# Reshaping a nanobody against a Malassezia CoA-binding protein

The target was a CoA-binding domain-containing protein from the yeast Malassezia, and the sequence used may represent just one domain. The site on it combined helices with loops.

Target sequence: MVSPAEQHAMHQFFRARQYAVVGASADRNKFGNKVLRWYIDRHLNVTPVHPSQSSIEGHMATKTLGDVMDQAPNPYEALTGVSIITPPSVSLKLLQDAISDKRISGFWLQPGAADALVVKWISEQPTDLQKKMIYSGPCILVEGDNLARMTGRL

Starting nanobody (VHH, 123 residues): EVQLVESGGGVVQPGGSLRLSCAASGFTISDYAMYWYRQAAGIERELIAAIYPIGRTLYVDSVKGRFTISRDNSENTMYLQMNSLRAEDTGLYYCARLSVDVADDGIDLALIWGQGTLVTVSS

Structure prediction before any mutation:
């Protein structure tokens, strides 16, 4: 069963005013590229996060997730939704580092980004933090349009 | 080893019903996101319904209220009950399993497809 907290996270994700794709890729066959292009094609304000590439799909990349918010003009008002397409151990460390950042209103771990250890760690967090997490299998390429329309973002 | 076999397609009049089956082997169907897609002639395959491991379902607007996705875990089989069929529902129906491959250079997301079963809605 989808928990009430995750259901809340799904319904609120697209209330963010900007987006980050952690695990973005320049390779158009990779999931991280397809997710980035999903945002771009819908004219959503998105930043790819990549450790070494300066630009992906015509969008300037940042080296870290923190840089996305650090560069934003009003990051405490125009909150950030984060799509995560990284191996689970990387996802877990990212979440542990970023979960307390009040500039982030939602984390969407795409399929492959969360394993049992990530899910267990999320379940141990306070409810108000769990309400920011999507992790049980939803994929933005499948469900993103419906969820974005529900919030009026599309 | 992983195999999906669709069945239950056929010819039906508008307003009729069909039930499609997708028998899975080589994996446990309830552990994966499972999908139904359809393909009309000359068009890309389109998603029509999904069922997730936890049982949550998703439908596109054109089939909502008419089609029902379900699974029987004891039979390792997914179903699509199609009611109130229309001419535009004609096409090849595929079941698919989400496949995720985590590699050093990123995550690969792919679908494992069945062979399809033909549904023809005609008067």
């Amino acid at each position: 069963m989808v928990s009430p907290a995750e259901q809340h996270a799904m319904h609120q994700f697209f209330r963010a005013r900007q987006y980050a794709v952690v695990g973005a890729s320049a390779d158009r066959n990779k999931f991280g590229n397809k997710v980035l292009r999903w945002y771009i094609d819908r004219h959503l304000n998105v930043t790819p996060v990549h450790p070494s590439q300066s630009s992906i799909e015509g969008h300037m990349a940042t080296k870290t997730l923190g840089d996305v918010m650090d560069q934003a003009p009003n990051p405490y008002e125009a909150l950030t939704g984060v799509s995560i397409i990284t191996p689970p151990s990387v996802s877990l460390k990212l979440l542990q580092d970023a979960i307390s950042d009040k500039r982030i209103s939602g984390f969407w771990l795409q399929p492959g980004a969360a394993d049992a250890l990530v899910v267990k760690w999320i379940s141990e967090q306070p409810t108000d933090l769990q309400k920011k997490m999507i992790y049980s299998g939803p994929c933005i390429l499948v469900e993103g349009d419906n969820l974005a329309r529900m919030t009026g973002r599309l | 080893e992983v195999q999906l076999v669709e069945s239950g397609g056929g010819v039906v009049q508008p307003g009729g019903s069909l039930r499609l089956s997708c028998a899975a082997s080589g994996f446990t169907i309830s552990d994966y996101a499972m999908y139904w897609y359809r393909q009309a002639a000359g068009i890309e395959r389109e998603l029509i319904a999904a069922i997730y491991p936890i049982g949550r379902t998703l439908y596109v607007d054109s089939v909502k209220g008419r089609f029902t996705i379900s699974r029987d875990n004891s039979e390792n089989t997914m179903y699509l009950q199609m009611n109130s069929l229309r001419a535009e529902d004609t096409g090849l129906y595929y079941c698919a399993r989400l496949s995720v491959d985590v590699a050093d250079d990123g995550i690969d997301l792919a679908l494992i497809w069945g062979q399809g079963t033909l549904v023809t809605v005609s008067s």

Residues are numbered sequentially along each chain, not by an antibody scheme. Every complex described here was modelled, and every outcome is a prediction drawn from those models rather than a measurement.

At the start, the nanobody's CDR3 loop covered target Lys30, Phe31, Ile85 to Pro87, Pro111 and Gly112. CDR2 faced the target's N-terminal region, Gly137 and Glu143, while CDR1 and the framework met target Val142. Each mutant carried one swap and was compared with the current lead, the best design up to that point.

## 1. Val100→Met

Swapping CDR3 Val100→Met was predicted to weaken binding greatly. Valine had rested against target Pro111 and Gly112, whereas the mutant could not be placed on the target reliably. A long, flexible methionine may fit poorly so close to the target's backbone. Valine stayed.

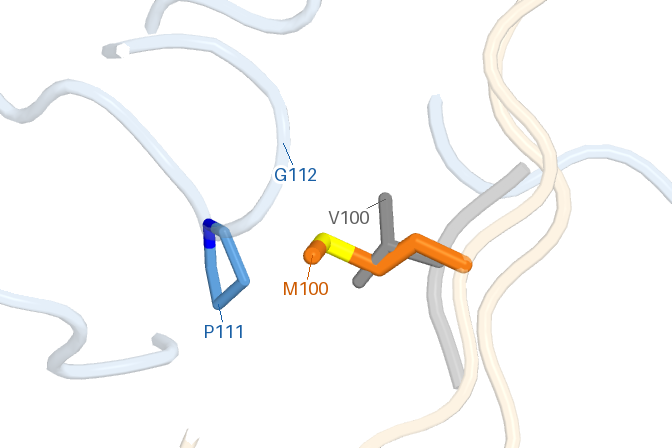
Val100→Met beside target Pro111 and Gly112, with the old side chain gray, the new one orange and target residues blue. Only one of the repeated predictions is pictured each time, with dashes for its possible hydrogen bonds; the text follows the consensus of the predictions, so the two can differ.

## 2. Asp108→Thr

With Asp108→Thr in CDR3, expected affinity was essentially unchanged. Aspartate had lain against target Lys30 and formed a salt bridge with it, and threonine offered that lysine a hydrogen bond instead. A negative charge therefore seemed dispensable here. The swap was not kept.

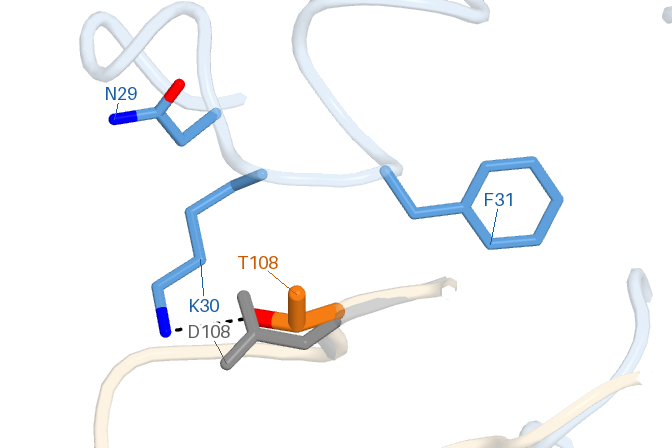
Asp108→Thr with target Asn29, Lys30 and Phe31.

## 3. Val100→Leu

The modelled interface deteriorated with Val100→Leu. No dependable pose emerged to show what became of valine's contacts with target Pro111 and Gly112. Leucine cost less than methionine, but both are hydrophobic and reach farther than valine, which suggested that a compact shape mattered. The current lead stood.

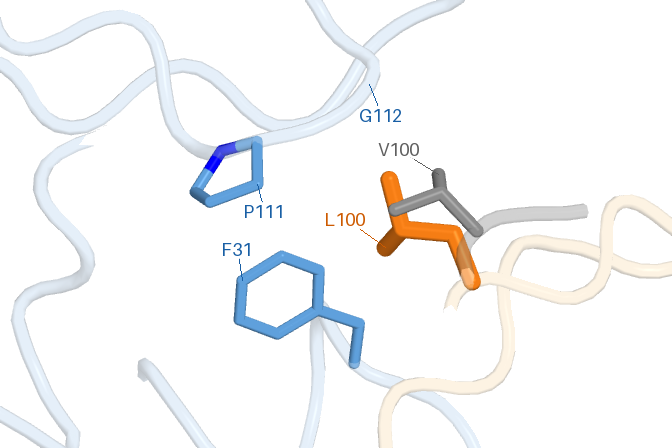
Val100→Leu with target Phe31, Pro111 and Gly112.

## 4. Asp105→Tyr

Asp105→Tyr, also in CDR3, was expected to reduce affinity and was set aside. Aspartate had formed a salt bridge with target Lys30, and the mutant's position on the target was uncertain. Either the lost charge or the added ring could have been responsible.

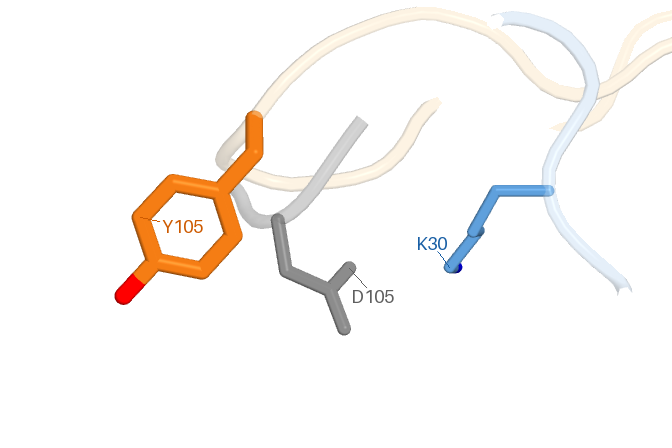
Asp105→Tyr laid onto the earlier design's pose, near target Lys30.

## 5. Asp105→Trp

Predicted binding weakened sharply with Asp105→Trp. This swap also removed the charge that paired with target Lys30, and it gave no trustworthy pose. Since tyrosine and tryptophan are both neutral and the larger fared worse, bulk probably contributed to the penalty. Aspartate remained.

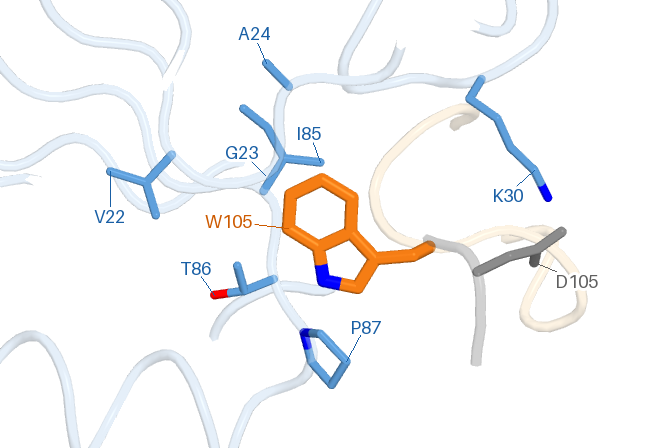
Asp105→Trp laid onto the earlier design's pose, with target Val22 to Ala24, Lys30 and Ile85 to Pro87.

## 6. Leu109→Met

The CDR3 swap Leu109→Met was predicted to strengthen binding, and this mutant became the current lead. Leucine had touched target Phe31. Methionine preserved that contact and reached target Leu141, while its backbone hydrogen-bonded to target Lys34. Its unbranched, flexible side chain plausibly adapted better to these hydrophobic helix residues.

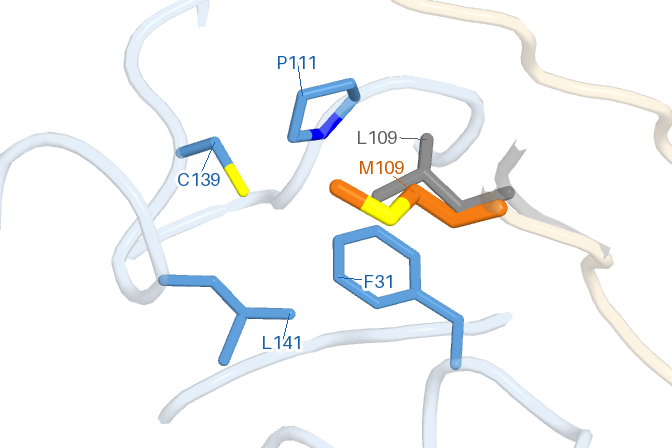
Leu109→Met among target Phe31, Pro111, Cys139 and Leu141.

## 7. Arg56→Ser

In CDR2, Arg56→Ser improved the modelled interface and was carried forward. Arginine had contacted target Val2 and made a salt bridge with target Glu143, and serine retained only the Val2 contact. Elsewhere, however, binder Leu47 gained contact with target Glu143, and binder Tyr52 with target Val2 and Pro138. Removing a long side chain may have let its neighbours settle closer, outweighing the lost charge pair.

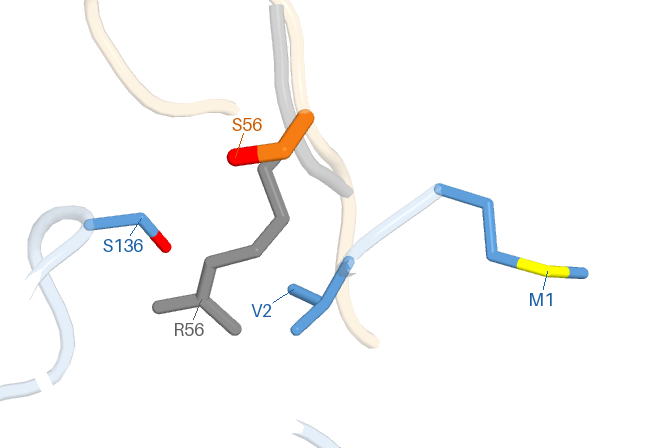
Arg56→Ser with the old binder laid onto the new pose, near target Met1, Val2 and Ser136.

## 8. Tyr35→Thr

Tyr35→Thr in CDR1 was expected to reduce affinity severely. Tyrosine had leaned on Val142 in a target helix, and without it the nanobody had no reliable placement. Threonine was probably too short to replace the ring's broad hydrophobic surface. Tyrosine was retained.

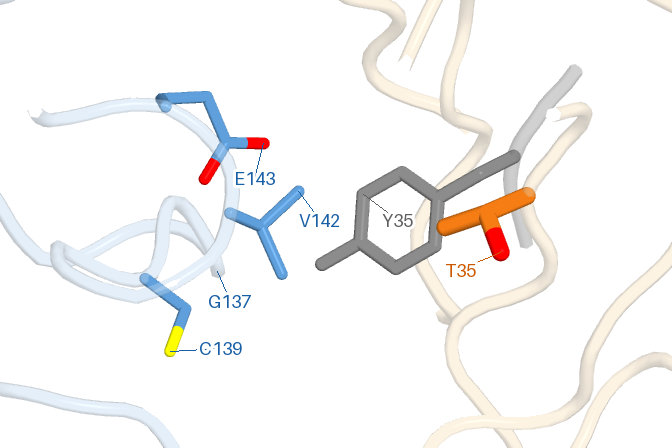
Tyr35→Thr with target Gly137, Cys139, Val142 and Glu143.

## 9. Ala33→Asn

Another CDR1 swap, Ala33→Asn, was expected to enhance affinity and joined the current lead. Alanine had made no consistent target contact. Asparagine lay against target Gly137 and hydrogen-bonded to its backbone, a natural partner for a small amide because glycine has no side chain in the way. This apparently outweighed the lost contacts of binder Tyr52 with target Val2 and binder Ile107 with target Gly112.

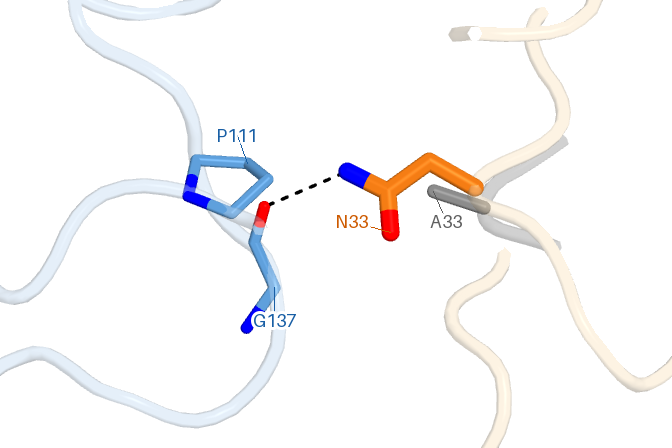
Ala33→Asn with target Pro111 and Gly137.

## 10. Leu58→Tyr

The modelled interface improved with Leu58→Tyr in CDR2, and the swap was kept. In the preceding lead, leucine had touched target Met10. Tyrosine spanned target Met10 and Glu143, and binder framework residue Val60 gained contact with target Asn146. The broader ring likely covered this helical surface more fully.

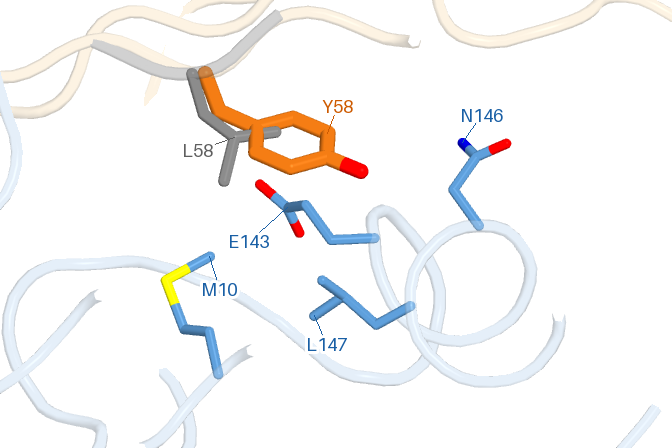
Leu58→Tyr facing target Met10, Glu143, Asn146 and Leu147.

## 11. Asp108→Phe

Back in CDR3, Asp108→Phe was predicted to strengthen binding, making this mutant the current lead. Phenylalanine gave up aspartate's salt bridge with target Lys30 and lay against target Asn29 and Lys30. Binder Asp105 also lost its salt bridge to that lysine, forming a backbone hydrogen bond instead. Meanwhile, binder Val100 reached target Phe31 and binder Ile107 reached target Pro87.

Lysine has a long hydrocarbon stem that can support a ring. Given that threonine had made little difference, the benefit probably came from added packing rather than simply from removing the charge.

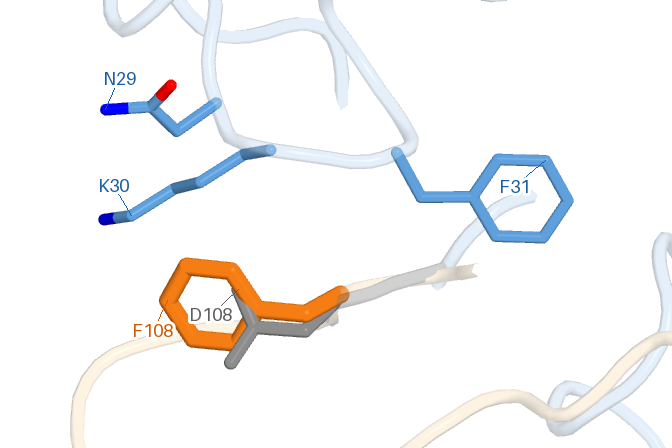
Asp108→Phe with target Asn29, Lys30 and Phe31.

## 12. Tyr52→His

A large drop in expected affinity followed Tyr52→His in CDR2, so tyrosine stayed. Histidine preserved the contacts with target Gly137 and Pro138 and the hydrogen bond to target Glu143. It lost target Val2, which tyrosine was again touching in the current lead. Binder Ile54 and Tyr58 gained contacts with target Ser136 and Asn146, respectively. The smaller ring may have filled the space less well, but these modest changes did not explain so large a penalty.

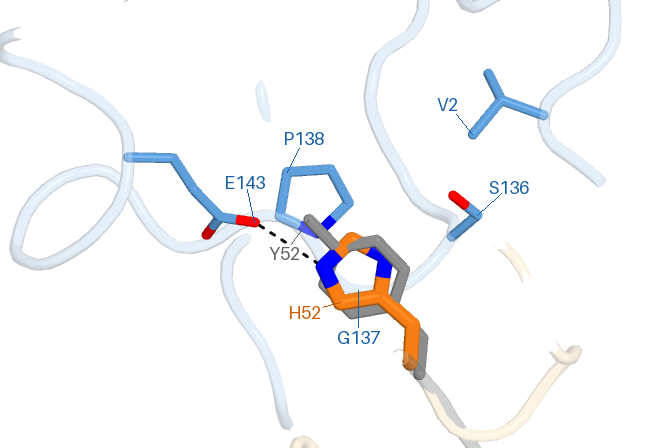
Tyr52→His with target Val2, Ser136 to Pro138 and Glu143.

## 13. Tyr52→Ser

Tyr52→Ser was predicted to weaken binding substantially and was discarded. Tyrosine had linked target Val2, Gly137, Pro138 and Glu143, whereas the serine mutant yielded no convincing pose. Both serine and histidine can form hydrogen bonds, so the position seemed to need tyrosine's size and reach as well.

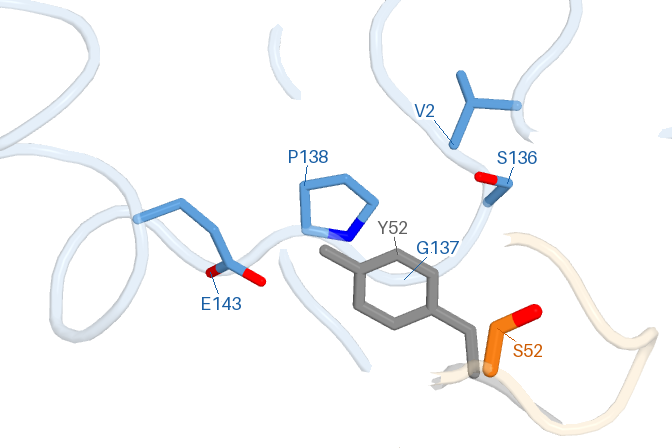
Tyr52→Ser laid onto the earlier design's pose, with target Val2, Ser136 to Pro138 and Glu143.

## 14. Tyr58→Phe

The modelled interface was about as good after Tyr58→Phe in CDR2, and the current lead was unchanged. Phenylalanine maintained the contacts tyrosine now had with target Met10, Glu143 and Leu147, and added target Asn146. Binder Tyr52 also settled against target Glu143. The advantage over leucine thus appeared to lie in the ring, with the hydroxyl optional.

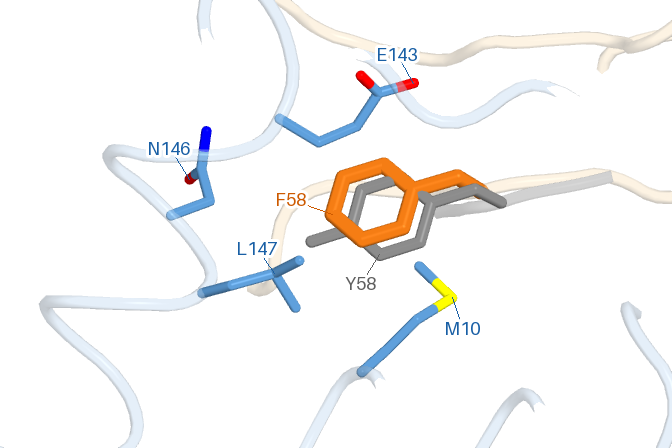
Tyr58→Phe facing target Met10, Glu143, Asn146 and Leu147.

## 15. Val102→Pro

Val102→Pro in CDR3 was expected to reduce affinity and was not adopted. Valine had touched target Pro87 and Gly112, but proline found no steady partner. Binder Asp105 lost its backbone hydrogen bond to target Lys30, and binder Ile107 and Val60 lost target Thr86 and Asn146, respectively. New contacts from binder Tyr35 to target Glu143 and binder Ile54 to target Ser136 evidently did not compensate. Proline restricts the backbone and may have distorted the loop.

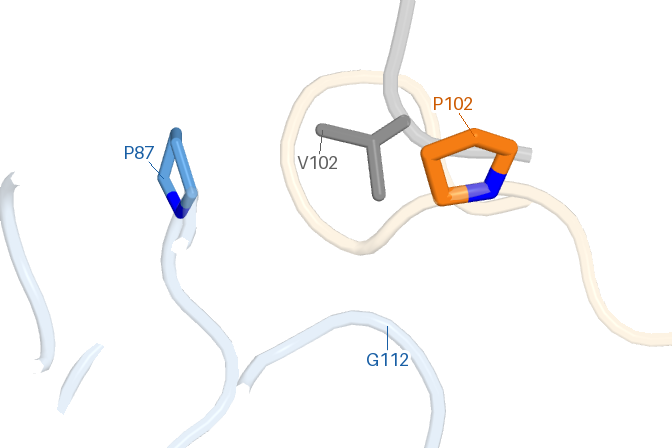
Val102→Pro with target Pro87 and Gly112.

## 16. Thr57→Met

Predicted binding held steady with Thr57→Met in CDR2, and threonine remained. It had only grazed target Met1 and Val2, while methionine made fuller contact with Met1. Binder Ser56 lost its own contact with that residue but hydrogen-bonded to target Ser136, which binder Ile54 also reached. The swap seemed to redistribute contacts without a net benefit.

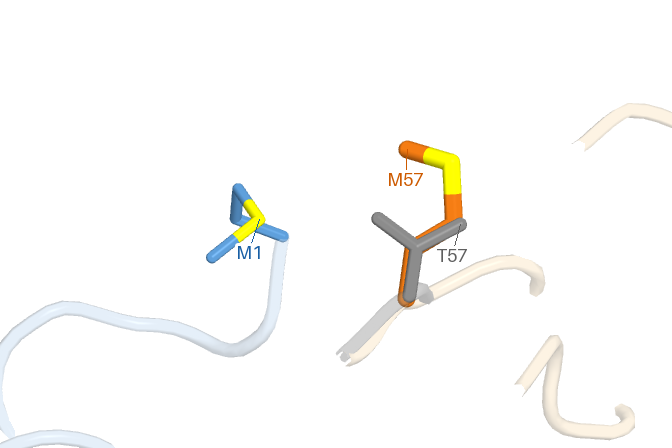
Thr57→Met beside target Met1.

## 17. Ile107→Asn

With Ile107→Asn in CDR3, the modelled interface deteriorated, so isoleucine stayed. Both residues touched target Phe31 and formed a backbone-to-backbone hydrogen bond with it. Asparagine added a further hydrogen bond to that backbone and touched target Lys30, but surrendered target Ile85, Thr86 and Pro87. Contacts also shifted around CDR2, where binder Tyr58 lost target Leu147 and binder Ile54 and Ser56 gained target Ser136. The extra polar bond apparently could not replace hydrophobic packing.

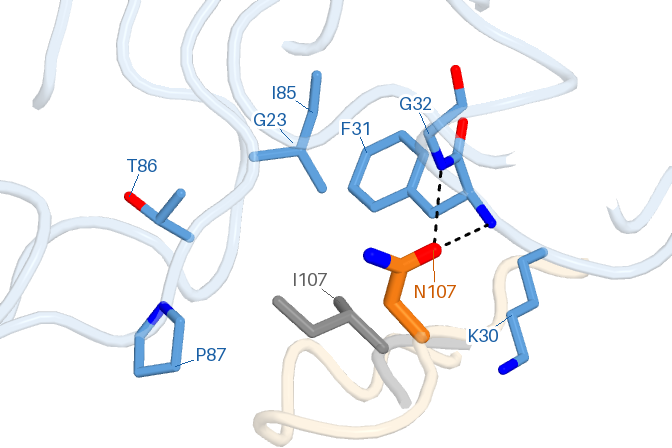
Ile107→Asn with target Lys30, Phe31 and Ile85 to Pro87.

## The resulting design

The best design combined Ala33→Asn, Arg56→Ser, Leu58→Tyr, Asp108→Phe and Leu109→Met. It was predicted to bind far better than the starting nanobody, and its interface was modelled with confidence.

Final sequence: EVQLVESGGGVVQPGGSLRLSCAASGFTISDYNMYWYRQAAGIERELIAAIYPIGSTYYVDSVKGRFTISRDNSENTMYLQMNSLRAEDTGLYYCARLSVDVADDGIFMALIWGQGTLVTVSS

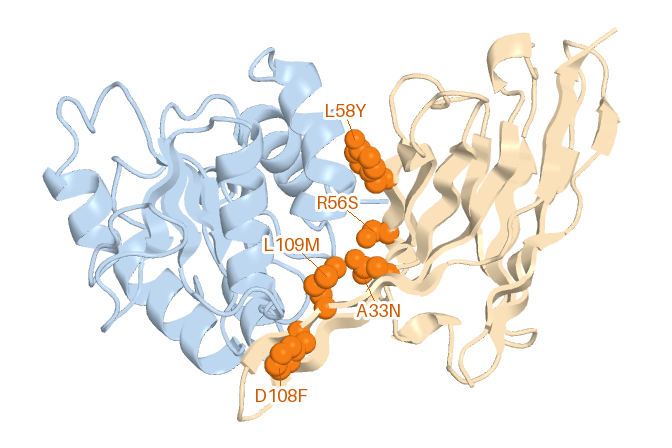
The whole final complex, with the target pale blue, the binder pale orange and side chains that differ from the start as orange spheres.

## What this target wants from a binder

In CDR3, the predictions favored well-fitted hydrophobic side chains. Compact valines at 100 and 102 suited the target loops bearing Pro87 and Pro111, and binder Ile107 bridged target Phe31 and Ile85 to Pro87. An aromatic ring at 108 suited target Asn29 and Lys30, while methionine at 109 reached target Phe31 and Leu141.

In CDR1 and CDR2, they favored tyrosine at 35 against target Val142, tyrosine at 52 across target Gly137, Pro138 and Glu143, and tyrosine or phenylalanine at 58 over target Met10 and Leu147. Small polar residues complemented these rings, with asparagine at 33 bonding to the target backbone and serine at 56 beside the target's N-terminus.

The models argued against longer side chains at binder position 100, bulky aromatics at 105, proline at 102, a polar replacement at 107 and smaller residues at 35 or 52. At 56 and 108, they preferred better packing to keeping a salt bridge.